An antibody Fv against the phosphotransferase system IIA component

The starting design was an antibody Fv modelled with both of its chains in contact with the target, a phosphotransferase system IIA component.

Target: MIVEFSQGKVIVTPHEVVVRLKGSVATFQAQVDALQLILPACVLSANGAECKWSVKLDNSQQIQTIADQTSIEVLSL

Starting design: VH: QVKLQQSGAEFVKAGASVKLSCKTSGYSFSKLLMHWVKQSPGQGLEWIGEIIPEEIKINYNQKFKGKATLTVDKSSSTAYMHLNSLTSEDSAVYYCTSLSVKSDSWGQGTTVTVSS VL: DIELTQSPLSLPVSLGDQASISCTSSQSLDSPNRLPRLHWYLQKPGQSPKLLIYTVSHRASGVPDRFSGSGSGTDFTLKISRVEAADLGIYFCSQNHRKPWTFGGGTKLEIK

This is the structural model for those sequences.
Amino acid sequence: MIVEFSQGKVIVTPHEVVVRLKGSVATFQAQVDALQLILPACVLSANGAECKWSVKLDNSQQIQTIADQTSIEVLSL
Amino acid sequence: QVKLQQSGAEFVKAGASVKLSCKTSGYSFSKLLMHWVKQSPGQGLEWIGEIIPEEIKINYNQKFKGKATLTVDKSSSTAYMHLNSLTSEDSAVYYCTSLSVKSDSWGQGTTVTVSS
Amino acid sequence: DIELTQSPLSLPVSLGDQASISCTSSQSLDSPNRLPRLHWYLQKPGQSPKLLIYTVSHRASGVPDRFSGSGSGTDFTLKISRVEAADLGIYFCSQNHRKPWTFGGGTKLEIK
């Protein structure tokens, strides 16, 4: 499934997530097991072996849609 | 609510190919994660693969690599599955489905019958 | 591949009975950051499969509360507290914890 946000899109499968920024200026990838979804800050975070990254989404519904597609537990911080 | 309409039954000879279709409505086709599932007579369900139309992102079950090819036509909101080199073991009902963790939509299934 | 083994294969019941269906996974479905992706589907005669329970214990929209799921690790159970005629069909457990997505062999719930 694709979740659009103000700075690009998040491509979601049950096993991996890809973030593509507008204009294809950057692309980030992580396996679902390496991801965190954080509210209320609306952060999608990855802690991979070679690269750590985070992306701020626009709203809680975008985070919840990703959670619904991946079963990732949403962290309230 | 995604609605999925599959093509009609196929009666084909061994060695032939078939192209099954799955037309979507009620949601943005290009952003869906679409799956194909095989149900053999008297057997359980087998996942064939998945596709995201906008990105042409495709993952196959290794068992079906070389047998199945997933494609889409975004202009008609239709997903396709091509099955090649058909044998009697390919006789089954084939479903297209759009899943999330909380909900599902399934096509009505397409029966493929392969004769020698 | 993760294999799912269901028991029993056939479950004859009388209406109003409690029914219990077991699903055993060849690998743990535990995850550090997500709920276990063990799901249950019901396929009524002549119909497509339909999601019944997602992530072990959560009922899909429109599913009555007489359906409940439980389990963790490798062992999962679906229970129906009072079987109705509309509940008859084939029940499948399914996992998408690891690719490929796999299903149990099914349990046919039928009248004695």

Numbering is sequential along each chain. Heavy-chain K31, E54, E55 and K57 met opposite charges on the target's strands, and CDR-H3 lay against the target's helical D68. Light-chain CDR-L1 sat around target D33 and T70 to E73, with CDR-L3 beside target H15.

All structures and outcomes here were computed, not measured. Each mutant was made from, and compared with, the best design so far, called the template.

1. Predicted affinity for heavy-chain E54D with light-chain N33D: a steep decline from the template. Heavy-chain E54 had paired with target K9, and light-chain N33 had hydrogen-bonded to the backbone of target V32 and L35. The mutant could not be placed reliably. A new carboxylate beside target D33 may have been repelled, but neither substitution was tested alone.

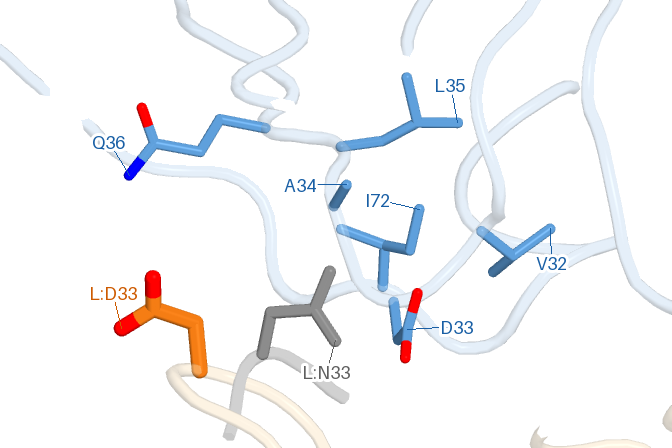
Light-chain N33D, with the old side chain in gray and the new in orange, near target V32, D33 and L35 in blue. Dashes in these pictures mark polar contacts in a single prediction; some don't hold up in repeat predictions, and the text doesn't count them.

2. It would seem that heavy-chain Y27E/E55D with light-chain N96Q left predicted affinity far lower. In the template, heavy-chain Y27 rested on target M1, heavy-chain E55 formed salt bridges with target K9 and R20, and the light-chain N96 backbone bonded to target H15. No dependable complex emerged, so the loss of an aromatic ring and the shorter reach of aspartate remained only possible causes.

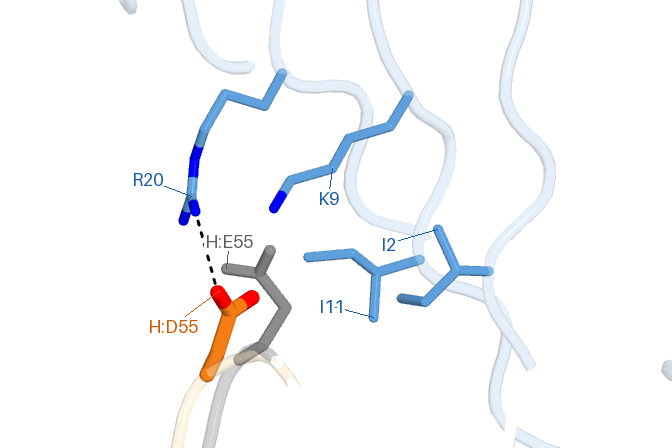
Heavy-chain E55D with target I2, K9, I11 and R20.

3. If heavy-chain K31M and light-chain T55Q/H97Q were made, binding was expected to be much poorer. Heavy-chain K31 had a backbone hydrogen bond with target I2 and a salt bridge with target E4, whereas the light-chain residues only grazed the target. Methionine cannot keep that charge pair, a plausible cause, though the mutant's placement was uncertain and the substitutions were not separated.

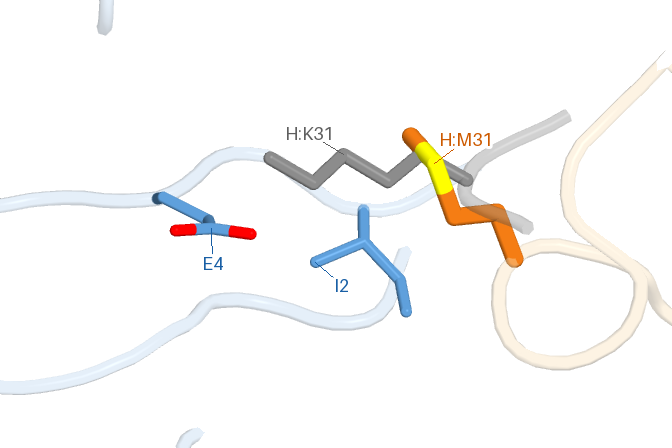
Heavy-chain K31M beside target I2 and E4.

4. The light-chain R98G mutant was set against the template, and its modelled binding was about the same. Arginine's salt bridge with target D33 disappeared, and glycine merely brushed target H15. That bridge apparently added little, perhaps because light-chain R34 also paired with the same aspartate. The template was retained.

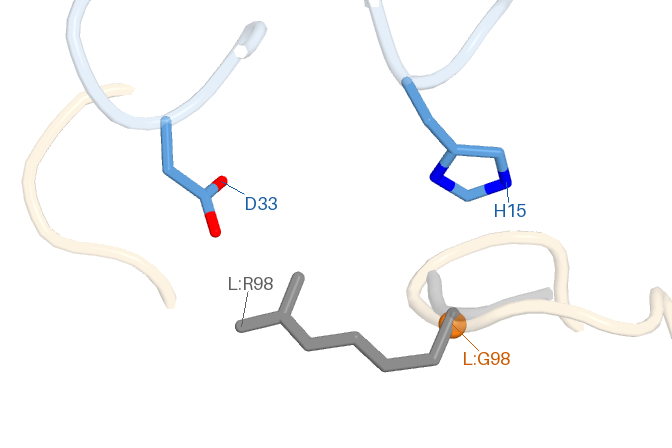
Light-chain R98G with target H15 and D33.

5. Heavy-chain L33W greatly weakened predicted binding. This CDR-H1 leucine had made a nonpolar contact with target P14, and with tryptophan no trustworthy arrangement of the complex was found. The large, rigid indole probably did not fit the available space.

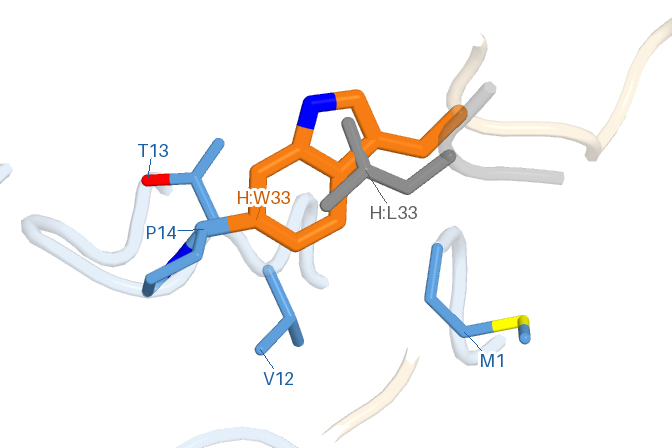
Heavy-chain L33W near target M1, V12, T13 and P14.

6. Predicted affinity for light-chain N33I: a decline from the template. Isoleucine still lay against target D33, but lacked the amide that had bonded to the backbone of target V32 and L35. The main-chain hydrogen bond with target E73 also went, as did the salt bridge from light-chain R98 to target D33. The branched side chain may have disturbed how CDR-L1 sat.

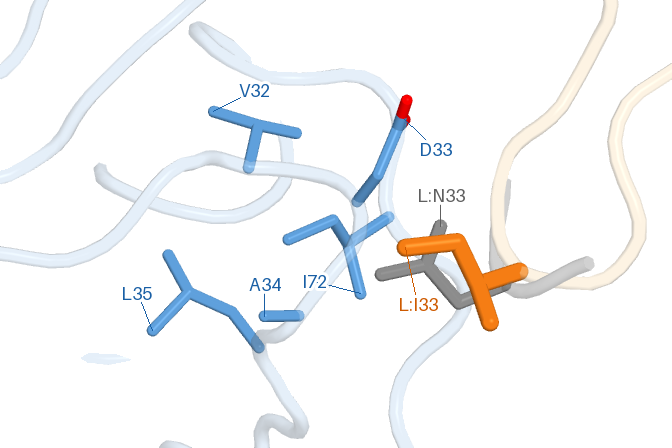
Light-chain N33I with target V32, D33, L35 and I72.

7. Light-chain D30V seemed to leave computed affinity higher, and this mutant became the template. Neither residue at this CDR-L1 position contacted the target consistently. Nearby, light-chain R34 gained packing against target V32, and light-chain R37 moved a hydrogen bond from the backbone of target T70 to that of Q69. The benefit was presumably indirect, arising from the way the loop settled.

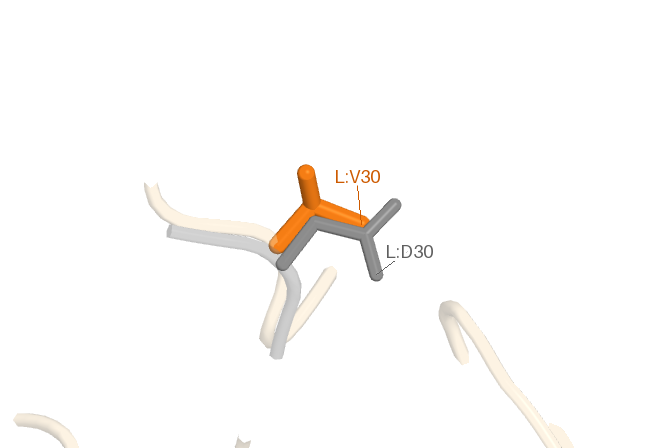
Light-chain D30V, with no target residue close enough to be drawn.

8. With heavy-chain L33F, binding was expected to be poorer. The ring exchanged leucine's contact with target P14 for target M1, I2, V12 and T13, while heavy-chain K31 lost its backbone bond to target I2 and its packing on I2 and E4. Together with the tryptophan result, this suggested that aromatic bulk here displaced CDR-H1, even when it touched more of the target.

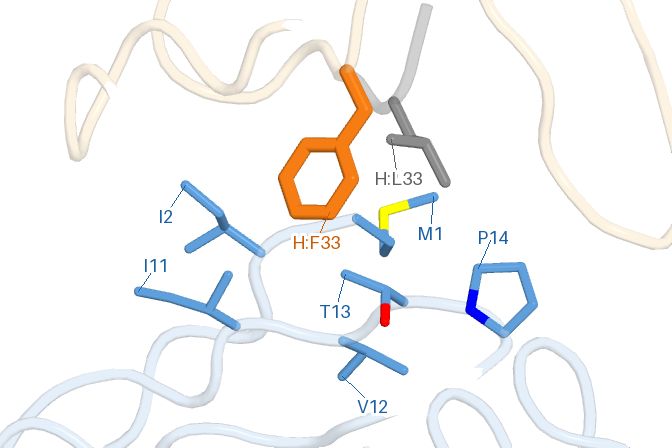
Heavy-chain L33F among target M1, I2, V12, T13 and P14.

9. Set against the template, heavy-chain V101N with light-chain R98Y was superior in predicted binding, and both substitutions were carried forward. In CDR-H3, valine had leaned on target D68 and Q69; asparagine kept the first contact and hydrogen-bonded to Q69, plausibly suiting this polar helix. The tyrosine gave up arginine's salt bridge and only skimmed target H15 and D33. Light-chain R34 gained a bond to the target P14 backbone, light-chain T55 bonded to target S71, and light-chain N96 met target P14. Neither substitution could be credited alone.

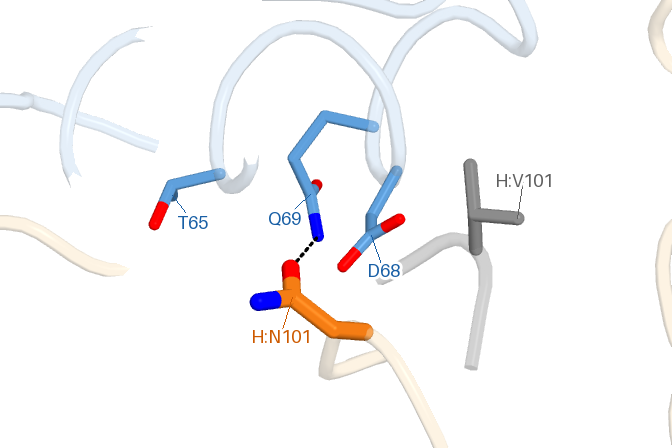
Heavy-chain V101N near target T65, D68 and Q69, with the old binder laid onto the new pose.

10. Light-chain R34N/H97N weakened modelled binding. Light-chain N34 still touched target S71 and I72, but lost arginine's salt bridge with target D33 and its contacts with V32 and P14. Light-chain N33 and R37 also lost hydrogen bonds. New bonds from the light-chain N97 backbone to target H15, and from heavy-chain N101 to target D68 and S71, evidently did not compensate. The arginine's reach and charge were the likelier loss.

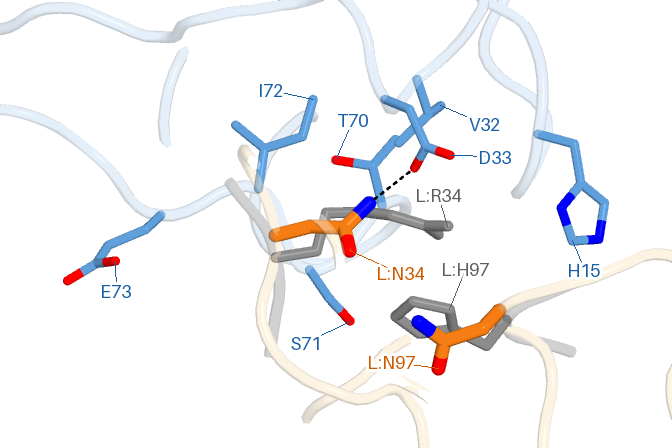
Light-chain R34N/H97N with target H15, V32, D33, S71 and I72.

11. Predicted affinity for heavy-chain E54D/K102R: no real departure from the template, which was kept. The shorter acid stayed against target I2 but lost its salt bridge with target K9. In CDR-H3, arginine paired with target D68, where lysine by then had no lasting contact. Light-chain R34 also slipped off target S71. Gain and loss may have cancelled, or each may have been small.

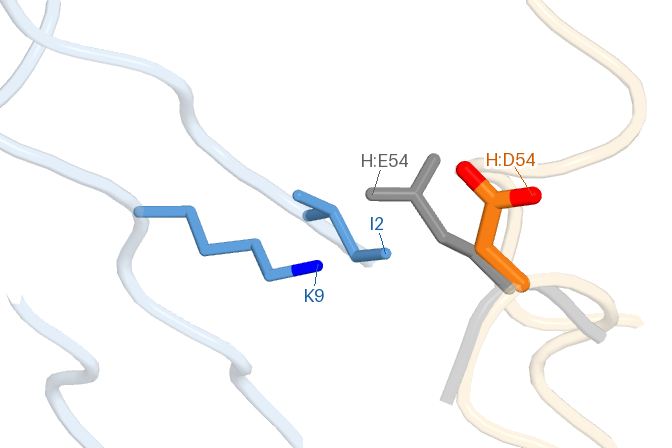
Heavy-chain E54D beside target I2 and K9.

12. It would seem that heavy-chain E54D/E55M with light-chain S31Y left predicted affinity much lower. Heavy-chain D54 kept the bridge to target K9 this time, but methionine lost glutamate's contacts with target K9, I11 and R20. In CDR-L1, tyrosine replaced serine's hydrogen bond to target D33 with packing, and light-chain R34 lost its salt bridge there. Broken charge pairs on either chain could have explained the fall.

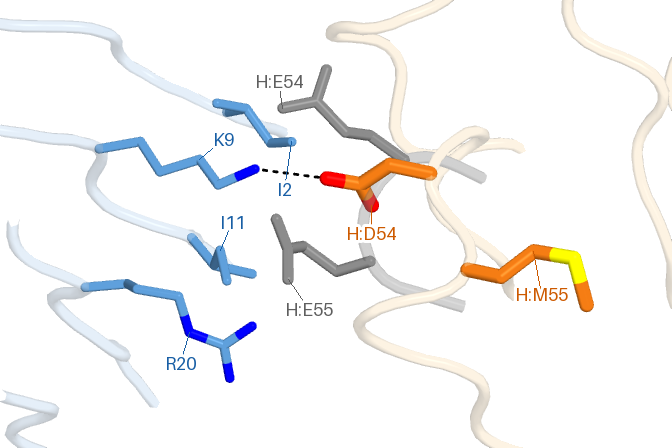
Heavy-chain E54D/E55M with target I2, K9, I11 and R20.

13. If heavy-chain S30A/L99Y and light-chain Y98V were made, binding was expected to be better, and all three entered the template. Heavy-chain L99 had scarcely reached target M1 and Q69, whereas tyrosine lay against target D68 and hydrogen-bonded to it. The other two positions were marginal to the interface before and after. The new tyrosine, offering both a ring and a hydroxyl, was the likeliest contributor, although it was not isolated.

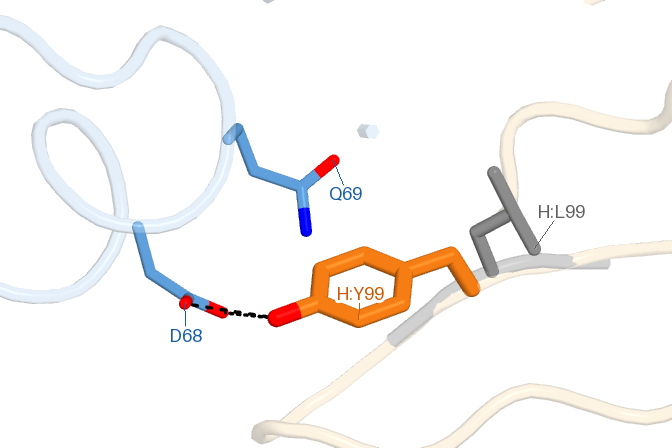
Heavy-chain L99Y beside target D68 and Q69.

14. Compared with the template, the light-chain N33V mutant was about equal in computed binding and was not adopted. Valine lost the hydrogen bonds to target V32 and L35, but kept the packing on target D33 and the main-chain bond with target E73. Isoleucine had lost that last bond on an earlier template, which suggested that backbone pairing mattered more here than the amide.

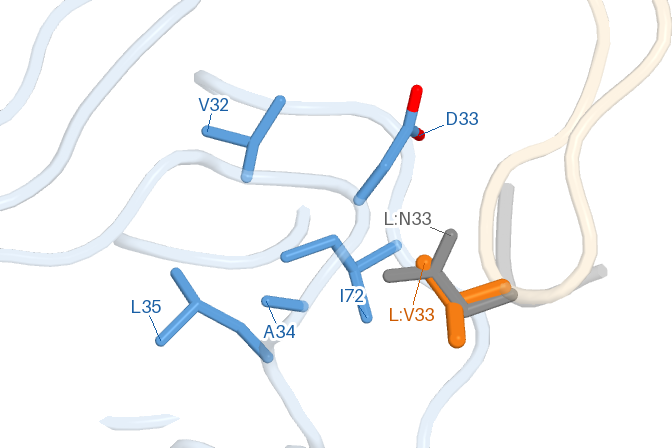
Light-chain N33V near target V32, D33, L35 and I72.

15. Light-chain R37G weakened predicted binding. Arginine had stretched along target T70 and S71, hydrogen-bonding to S71 and the Q69 backbone, while glycine hardly reached S71. Heavy-chain Y99 also traded its bond to target D68 for a backbone bond to target Q69. As the arginine had formed no salt bridge, its value probably lay in its length and hydrogen-bond donors.

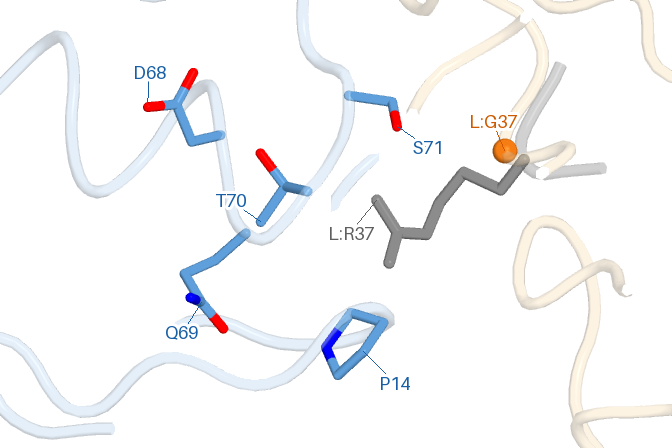
Light-chain R37G with target P14, D68, Q69, T70 and S71.

16. Predicted affinity for light-chain R34A/Y54G: a large decline from the template. Alanine kept contact with target S71 but lost target V32, I72 and the D33 salt bridge. Light-chain Y54, in the framework, had only grazed target D68, and glycine made no lasting contact. Heavy-chain Y99 lost its hold on target D68, and light-chain R37 moved a backbone-directed bond from target Q69 to P14. The framework ring may have supported CDR-H3, so either substitution could have contributed.

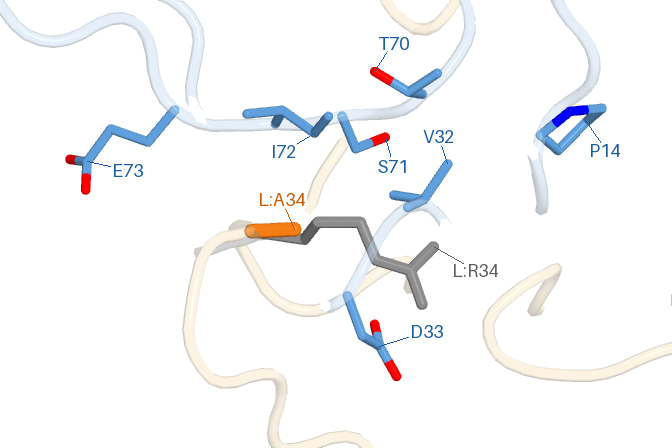
Light-chain R34A with target V32, D33, S71 and I72.

The best design was mutant 13, which carried heavy-chain S30A/L99Y/V101N and light-chain D30V/R98V relative to the start. Its predicted binding was far better than the starting design's, and its interface was modelled with confidence.

Final design: VH: QVKLQQSGAEFVKAGASVKLSCKTSGYSFAKLLMHWVKQSPGQGLEWIGEIIPEEIKINYNQKFKGKATLTVDKSSSTAYMHLNSLTSEDSAVYYCTSYSNKSDSWGQGTTVTVSS VL: DIELTQSPLSLPVSLGDQASISCTSSQSLVSPNRLPRLHWYLQKPGQSPKLLIYTVSHRASGVPDRFSGSGSGTDFTLKISRVEAADLGIYFCSQNHVKPWTFGGGTKLEIK

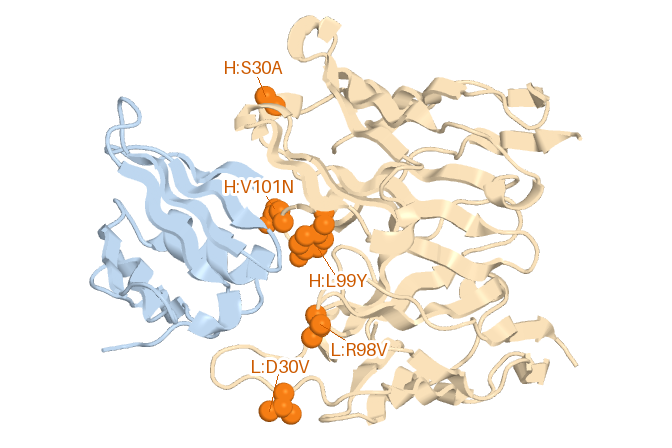
The final complex, with the target in pale blue, the binder in pale orange and the side chains that differ from the start as orange spheres.

Along the target's strands, the predictions favored complementary charges: heavy-chain K31 against target E4, heavy-chain E54 against target K9, heavy-chain E55 against target K9 and R20, and heavy-chain K57 against target E16. Moderate aliphatic side chains supplied packing, with heavy-chain L33 on target T13 and heavy-chain I52 on target M1 and I2. Near target D68 and Q69, the favored designs had hydrogen-bonding residues, heavy-chain Y99 and N101, though each arrived with other substitutions.

On the light chain, the predictions favored long arginines at 34 and 37, reaching target D33 and the stretch from Q69 to I72, and valine over aspartate at 30. Small hydroxyl residues, light-chain S31 and T55, bonded to target D33 and S71 respectively. Light-chain position 33 accepted asparagine or valine, which preserved backbone pairing with target E73, and light-chain position 98 appeared tolerant.

The predictions disfavored aromatic bulk at heavy-chain 33, isoleucine at light-chain 33 and glycine at light-chain 37. On the weaker evidence of combined substitutions, they also argued against neutralizing heavy-chain K31 or E55, shortening light-chain R34, or placing an acid at light-chain 33.